The target is a phosphotyrosine protein phosphatase I domain-containing protein from Entotheonella, possibly represented here by a single domain. Its site combines a helical surface rich in basic side chains with neighbouring loops.

Target sequence: MIAMPQPPSTVLFLCSGNYYRSRFAEHLFNTSIELTGLSWTADSRGLIVDRLDSNMGPISRHTLNGLAERGISVPEPPRFPIQLRESDLATANLIIAIKEAEHRPMLTKRFPKWPDHVEYWHIHDIDLALPTDTLTALTREVTQLIERLQTQTT

Starting minibinder, 94 residues: MDYLDDNSFFSADASKLFEKYKNAEKEYLKQARSFLESIGIENEEESDAYLLDLIQQFMAYLLADDLKPGDTIESSIEYNGKKHSFKFTISEEQ

Predicted starting complex, target first:
Amino acid sequence: MIAMPQPPSTVLFLCSGNYYRSRFAEHLFNTSIELTGLSWTADSRGLIVDRLDSNMGPISRHTLNGLAERGISVPEPPRFPIQLRESDLATANLIIAIKEAEHRPMLTKRFPKWPDHVEYWHIHDIDLALPTDTLTALTREVTQLIERLQTQTT
Amino acid sequence: MDYLDDNSFFSADASKLFEKYKNAEKEYLKQARSFLESIGIENEEESDAYLLDLIQQFMAYLLADDLKPGDTIESSIEYNGKKHSFKFTISEEQ
């Protein structure tokens, strides 16, 4: 039998607006996973993009600066935030919401079948933590996730 | 994106929700303070940190769906390794 190429497994990062934290996690994961040889890729979505100004975007300066400090470039032109749809949840192999206090309520109200199928992190927003602290915590969580995936594969 | 990252990011409809429910927010905070006292959180700095977490949960509920009088939301924190929850009901006087 000739083996068909398998699509990579997917991780879906969620935050409220898909502008800052989930975009950082997505790009960090995709760059870092390349070094491992694992067949995984990340995407991201926002839980309440429809509550935001339509001109918001495409991506936070905090995200761009944090990625640049880590040697990571975002493809040009960067995309705008994307509203989460149920089909995104159903397709992903792993779903991670960046801050449970914000994102579990949003998932509970908007996607009531899904809150117990999501892994929750506890990464504070800029209103509770400086961007450097937030992105350092995100980097730690993404690194630990990748280490976990490596262990499960080997 | 976090809704608190830049307050100018919210649509006019979202801003109307915050104004519409400002009295419900005050009542929520009052009940959240009572909840924290009931589980033994007495230190002012620690209590304030948990209150910020709880208000974020309230704001997240508002942004996620239309709330109406009689609706109940459930909020929780983790304290001393245990999850503690309370329920808040939107009153008809809102």

All structures are predictions, and every effect on binding is computed from them rather than measured.

Initially, Gln57, Ala60, Tyr61 and Ala64 of the binder's second helix lie along the target helix bearing Ala101, Pro105, Met106 and Lys109. Binder Leu63 rests against target Ile48 and Arg51, while the binder's N-terminal loop makes main-chain hydrogen bonds to target Arg51 and Asp53. Substitutions always refer to the binder, and the parent is the best design so far.

The first mutant has histidines in place of Asp2 and Ser8, arginine in place of Gln56 and aspartate in place of Leu63, and it ranks far lower. No reliable pose emerges. In the parent, Gln56 hydrogen-bonds to target Lys99, which arginine might repel, while aspartate would bring charge to the nonpolar contact with target Ile48.

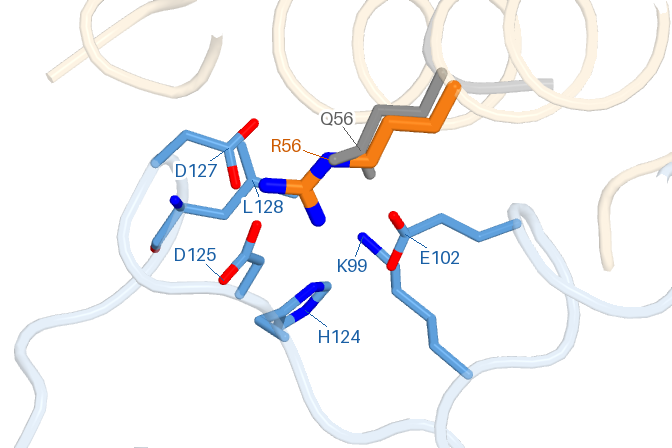
Arginine (orange) in place of Gln56 (gray), with target residues including Lys99 and Glu102 in blue. Dashes in these pictures mark polar contacts in a single prediction; some don't hold up in repeat predictions, and the text doesn't count them.

With lysine in place of Asp5, leucine in place of Phe10, serine in place of Asp65 and proline in place of Ser91, predicted binding is improved. Asp5 sits near target Asp125, whereas Lys5 has no persistent partner, suggesting relief of repulsion. Leu10 only grazes target Leu52, against which Phe10 packs; Ser65 keeps the contact with target Lys109, and Pro91 makes none. No substitution can be credited alone, and all four pass into the new parent.

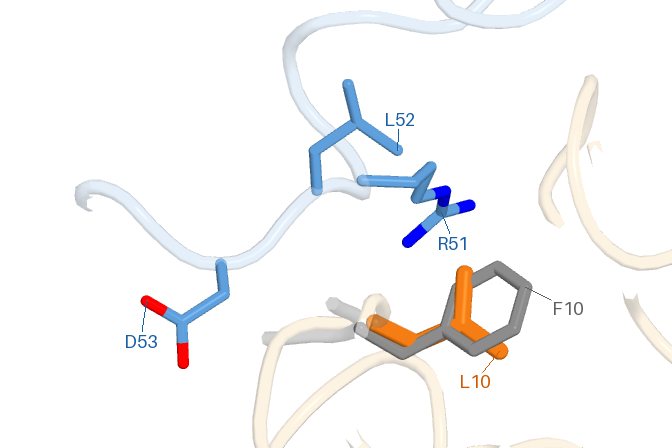
Leucine in place of Phe10, beside target Arg51, Leu52 and Asp53.

Arginine in place of Ser11 and tyrosine in place of Gln57 make the modelled interaction much weaker. Tyr57 still meets target Ala101 and Pro105, but position 11 loses its main-chain hydrogen bond to target Arg51. That loss may outweigh gains elsewhere, including a salt bridge from binder Asp53 to target Lys99.

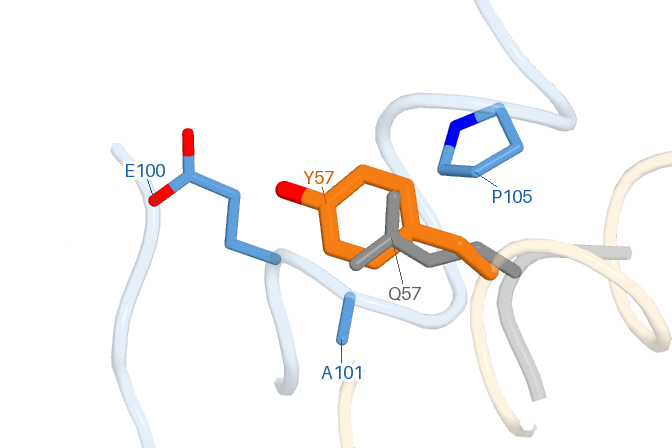
Tyrosine in place of Gln57, with target Glu100, Ala101 and Pro105.

The next mutant carries valine in place of Met1, arginine in place of Tyr3, proline in place of Leu63 and glutamate in place of Ser65; the predicted effect is strongly negative. Its placement is uncertain, but proline could distort the helix end where the Leu63 backbone hydrogen-bonds to target Arg51 and Arg110.

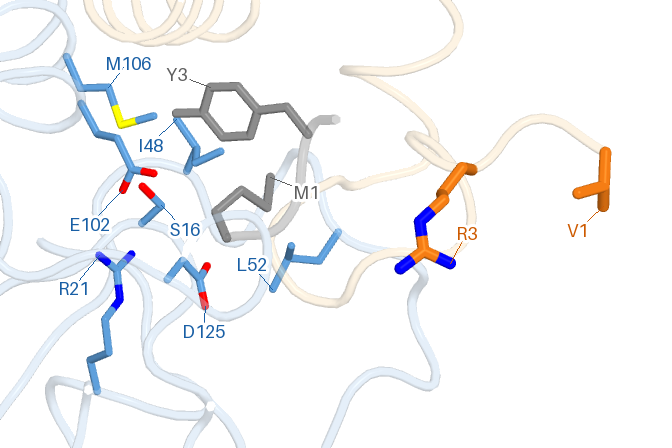
Arginine in place of Tyr3 and valine in place of Met1, with target Glu102, Met106 and Asp125.

With glutamate in place of Leu10 and valine in place of Ala64, the modelled interface deteriorates. Ala64 fits against target Met106 and Arg110; valine also reaches target Ile48 and Lys109 but loses the backbone bond to Arg110. The binder shifts, position 10 disengages, and both main-chain bonds from its loop disappear. The branched side chain may wedge the helix out of position.

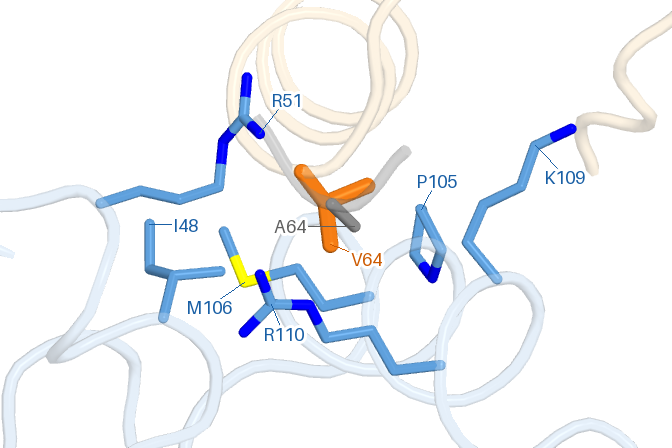
Valine in place of Ala64, among target Ile48, Met106, Lys109 and Arg110.

Combining glutamine in place of Tyr3, tyrosine in place of Leu4, aspartate in place of Ala60 and valine in place of Ile73 greatly reduces predicted binding. The complex cannot be modelled with confidence. Of the original residues, only Ala60 is firmly engaged, nestling against target Glu102, Pro105 and Met106, so its replacement is the likeliest cause.

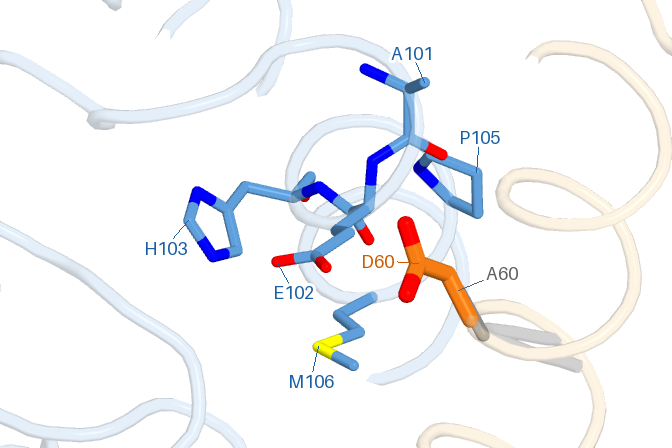
Aspartate in place of Ala60, facing target Glu102, Pro105 and Met106.

A mutant with glutamine in place of Tyr61, methionine in place of Leu63, glycine in place of Ala64 and valine in place of Asp66 ranks far below the parent. It finds no dependable orientation. Removing the ring that covers target Pro105 and Lys109 may cost packing, and glycine could loosen the helix end.

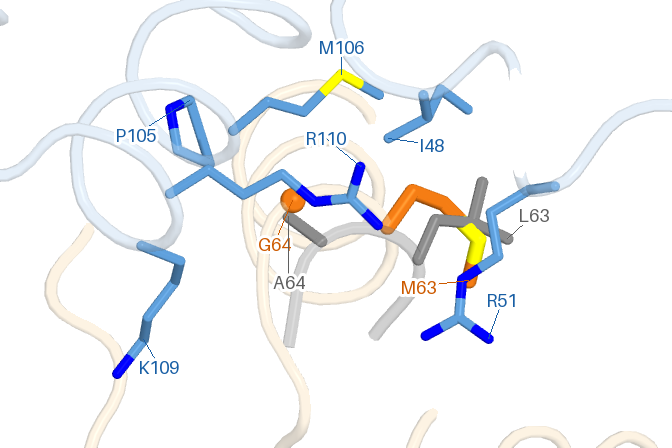
Methionine in place of Leu63 and glycine in place of Ala64, near target Ile48, Met106 and Arg110.

Tyrosine in place of Leu4 and aspartate in place of Ala60, now tested as a pair, have a strongly negative predicted effect. The pose is again unresolved. Since Leu4 has no lasting target contact, suspicion falls on the carboxylate, which would be partly buried beside the like charge of target Glu102.

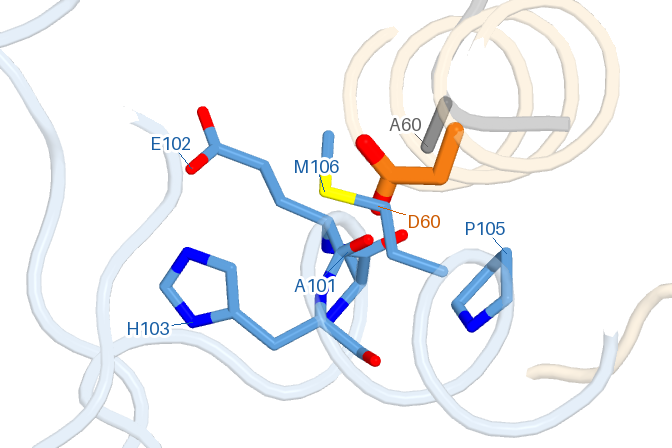
Aspartate in place of Ala60, with target Ala101, Glu102 and His103.

With threonine in place of Met1 and lysine in place of Met59, the modelled interaction gets stronger. Neither position steadily touches the target before or after, and the only new proximity brings binder Lys83 near the similarly charged target Arg104. The contacts do not explain the gain. This mutant becomes the parent.

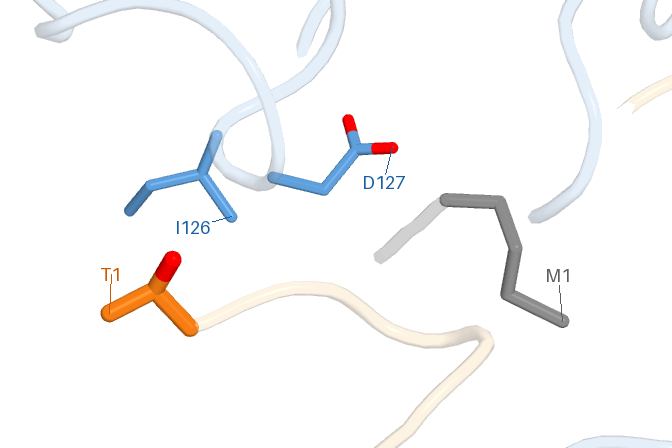
Threonine in place of Met1, with target Ile126 and Asp127.

Asparagines in place of Tyr3 and Ser11, alanine in place of Leu63 and phenylalanine in place of Leu67 sharply reduce predicted binding. Without a trustworthy pose the cause remains open, although alanine is probably too short to preserve leucine's contact with target Ile48.

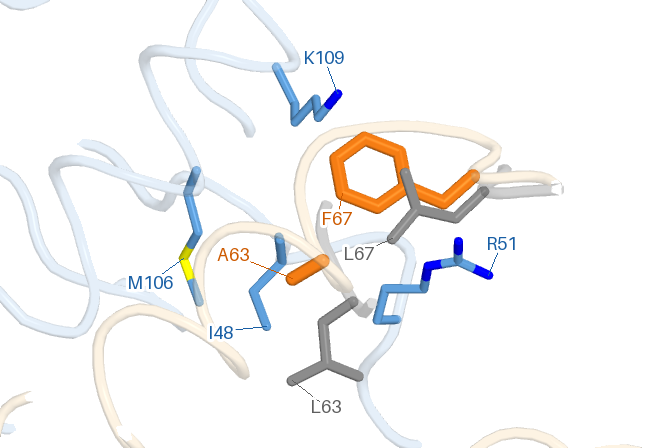
Alanine in place of Leu63 and phenylalanine in place of Leu67, with target Ile48, Arg51 and Lys109.

Given glutamates in place of Thr1 and Asp53, and tyrosines in place of Phe9 and Gln57, the binder ranks lower. Tyr9 retains the backbone bond to target Asp53 and the contact with target Met56, but loses phenylalanine's packing against target Tyr19, perhaps because of its added hydroxyl. Tyr57 keeps glutamine's partners, and binder Glu53 settles against target Ala101.

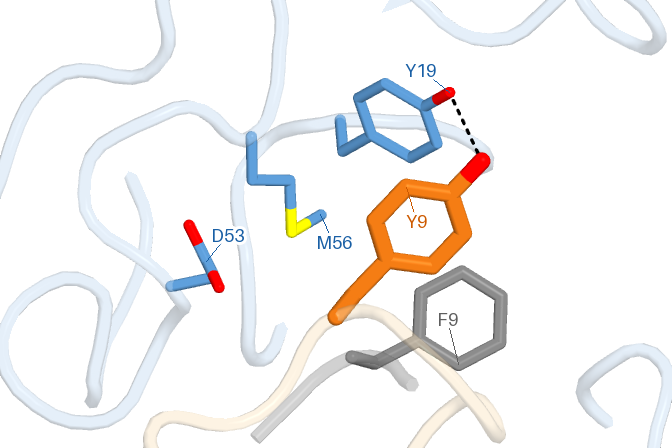
Tyrosine in place of Phe9, beside target Tyr19, Asp53 and Met56.

With phenylalanine in place of Gln57 and tyrosine in place of Ser65, the modelled interface deteriorates severely. No convincing arrangement is found. Gln57 lies against target Ala101 and Pro105, and Ser65 against target Lys109; rigid rings may fit these places less well than the original polar side chains.

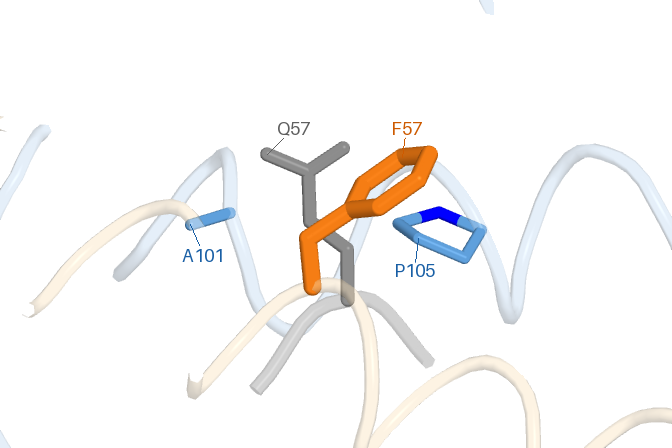
Phenylalanine in place of Gln57, beside target Ala101 and Pro105.

Methionine in place of Ser11 and asparagine in place of Gln56 leave the modelled interaction much weaker. The binding geometry is uncertain. Asparagine, one methylene shorter, may fail to reach target Lys99, while methionine could disturb the loop's backbone pairing with target Arg51.

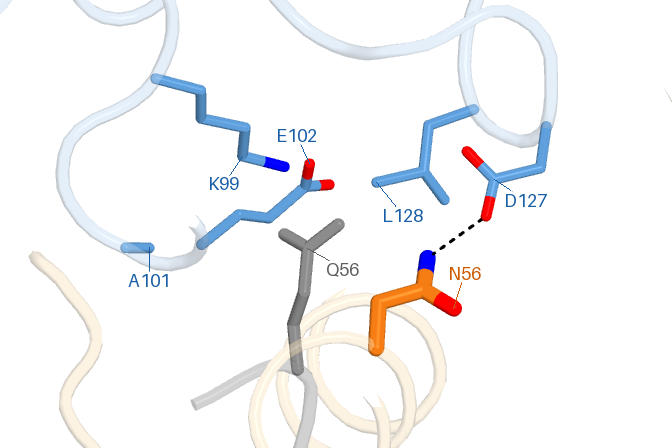
Asparagine in place of Gln56, near target Lys99, Ala101 and Glu102.

For lysines in place of Asp2 and Ser65, tryptophan in place of Ala64 and aspartate in place of Thr72, the predicted effect is strongly negative. The binder cannot be reliably placed. Tryptophan probably overfills alanine's space against target Met106 and Arg110, and Lys65 may repel target Lys109.

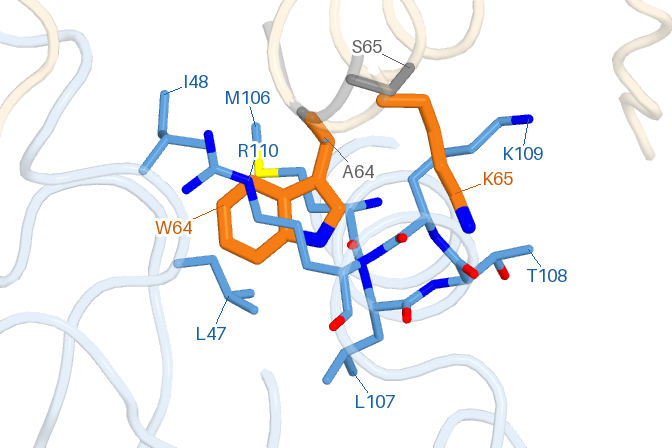
Tryptophan in place of Ala64 and lysine in place of Ser65, with target Met106, Lys109 and Arg110.

The mutant with tyrosines in place of Leu10 and Leu63 ranks far lower. Tyr63 keeps the contact with target Ile48 and the backbone bond to target Arg51, but loses that to target Arg110. Tyr10 gives up leucine's light contacts, the pose shifts, and binder Ala14 leaves target Arg51, consistent with excess bulk displacing the binder.

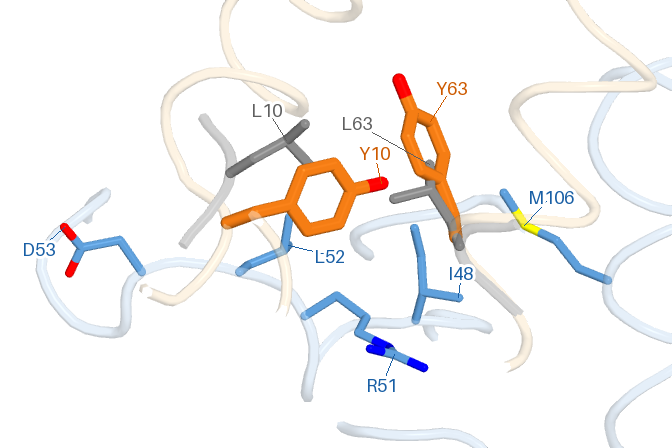
Tyrosines in place of Leu10 and Leu63, with target Ile48, Arg51 and Leu52.

The best design therefore carries Thr1, Lys5, Leu10, Lys59, Ser65 and Pro91. It ranks far higher than the starting design, and its interface is confidently predicted.

Final sequence: TDYLKDNSFLSADASKLFEKYKNAEKEYLKQARSFLESIGIENEEESDAYLLDLIQQFKAYLLASDLKPGDTIESSIEYNGKKHSFKFTIPEEQ

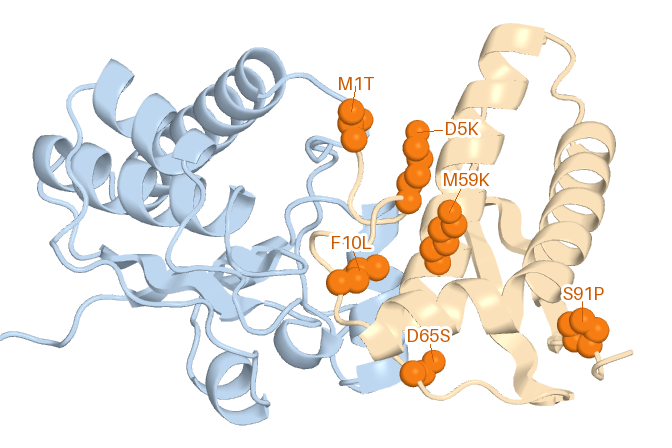
The final complex, with the target pale blue, the binder pale orange and side chains that differ from the start as orange spheres.

The predictions favor a close-fitting binder helix, with small Ala60 and Ala64 against target Met106, aliphatic Leu63 against target Ile48, and backbone hydrogen bonds to target Arg51 and Arg110. Binder Gln56 supplies polar reach to target Lys99, while Gln57 and aromatic Tyr61 cover target Pro105. In the binder's loop, they favor nonpolar Phe9 against target Tyr19 and Met56, and small Ser11 pairing its backbone with target Arg51.

Because substitutions come in groups, individual preferences remain inferences. On that basis, the binder should avoid acidic residues at positions 5, 60 and 63, aromatic rings at 57, and added bulk or helix-breaking residues at 63 and 64. The predicted gains come from peripheral changes that leave the central side chains intact.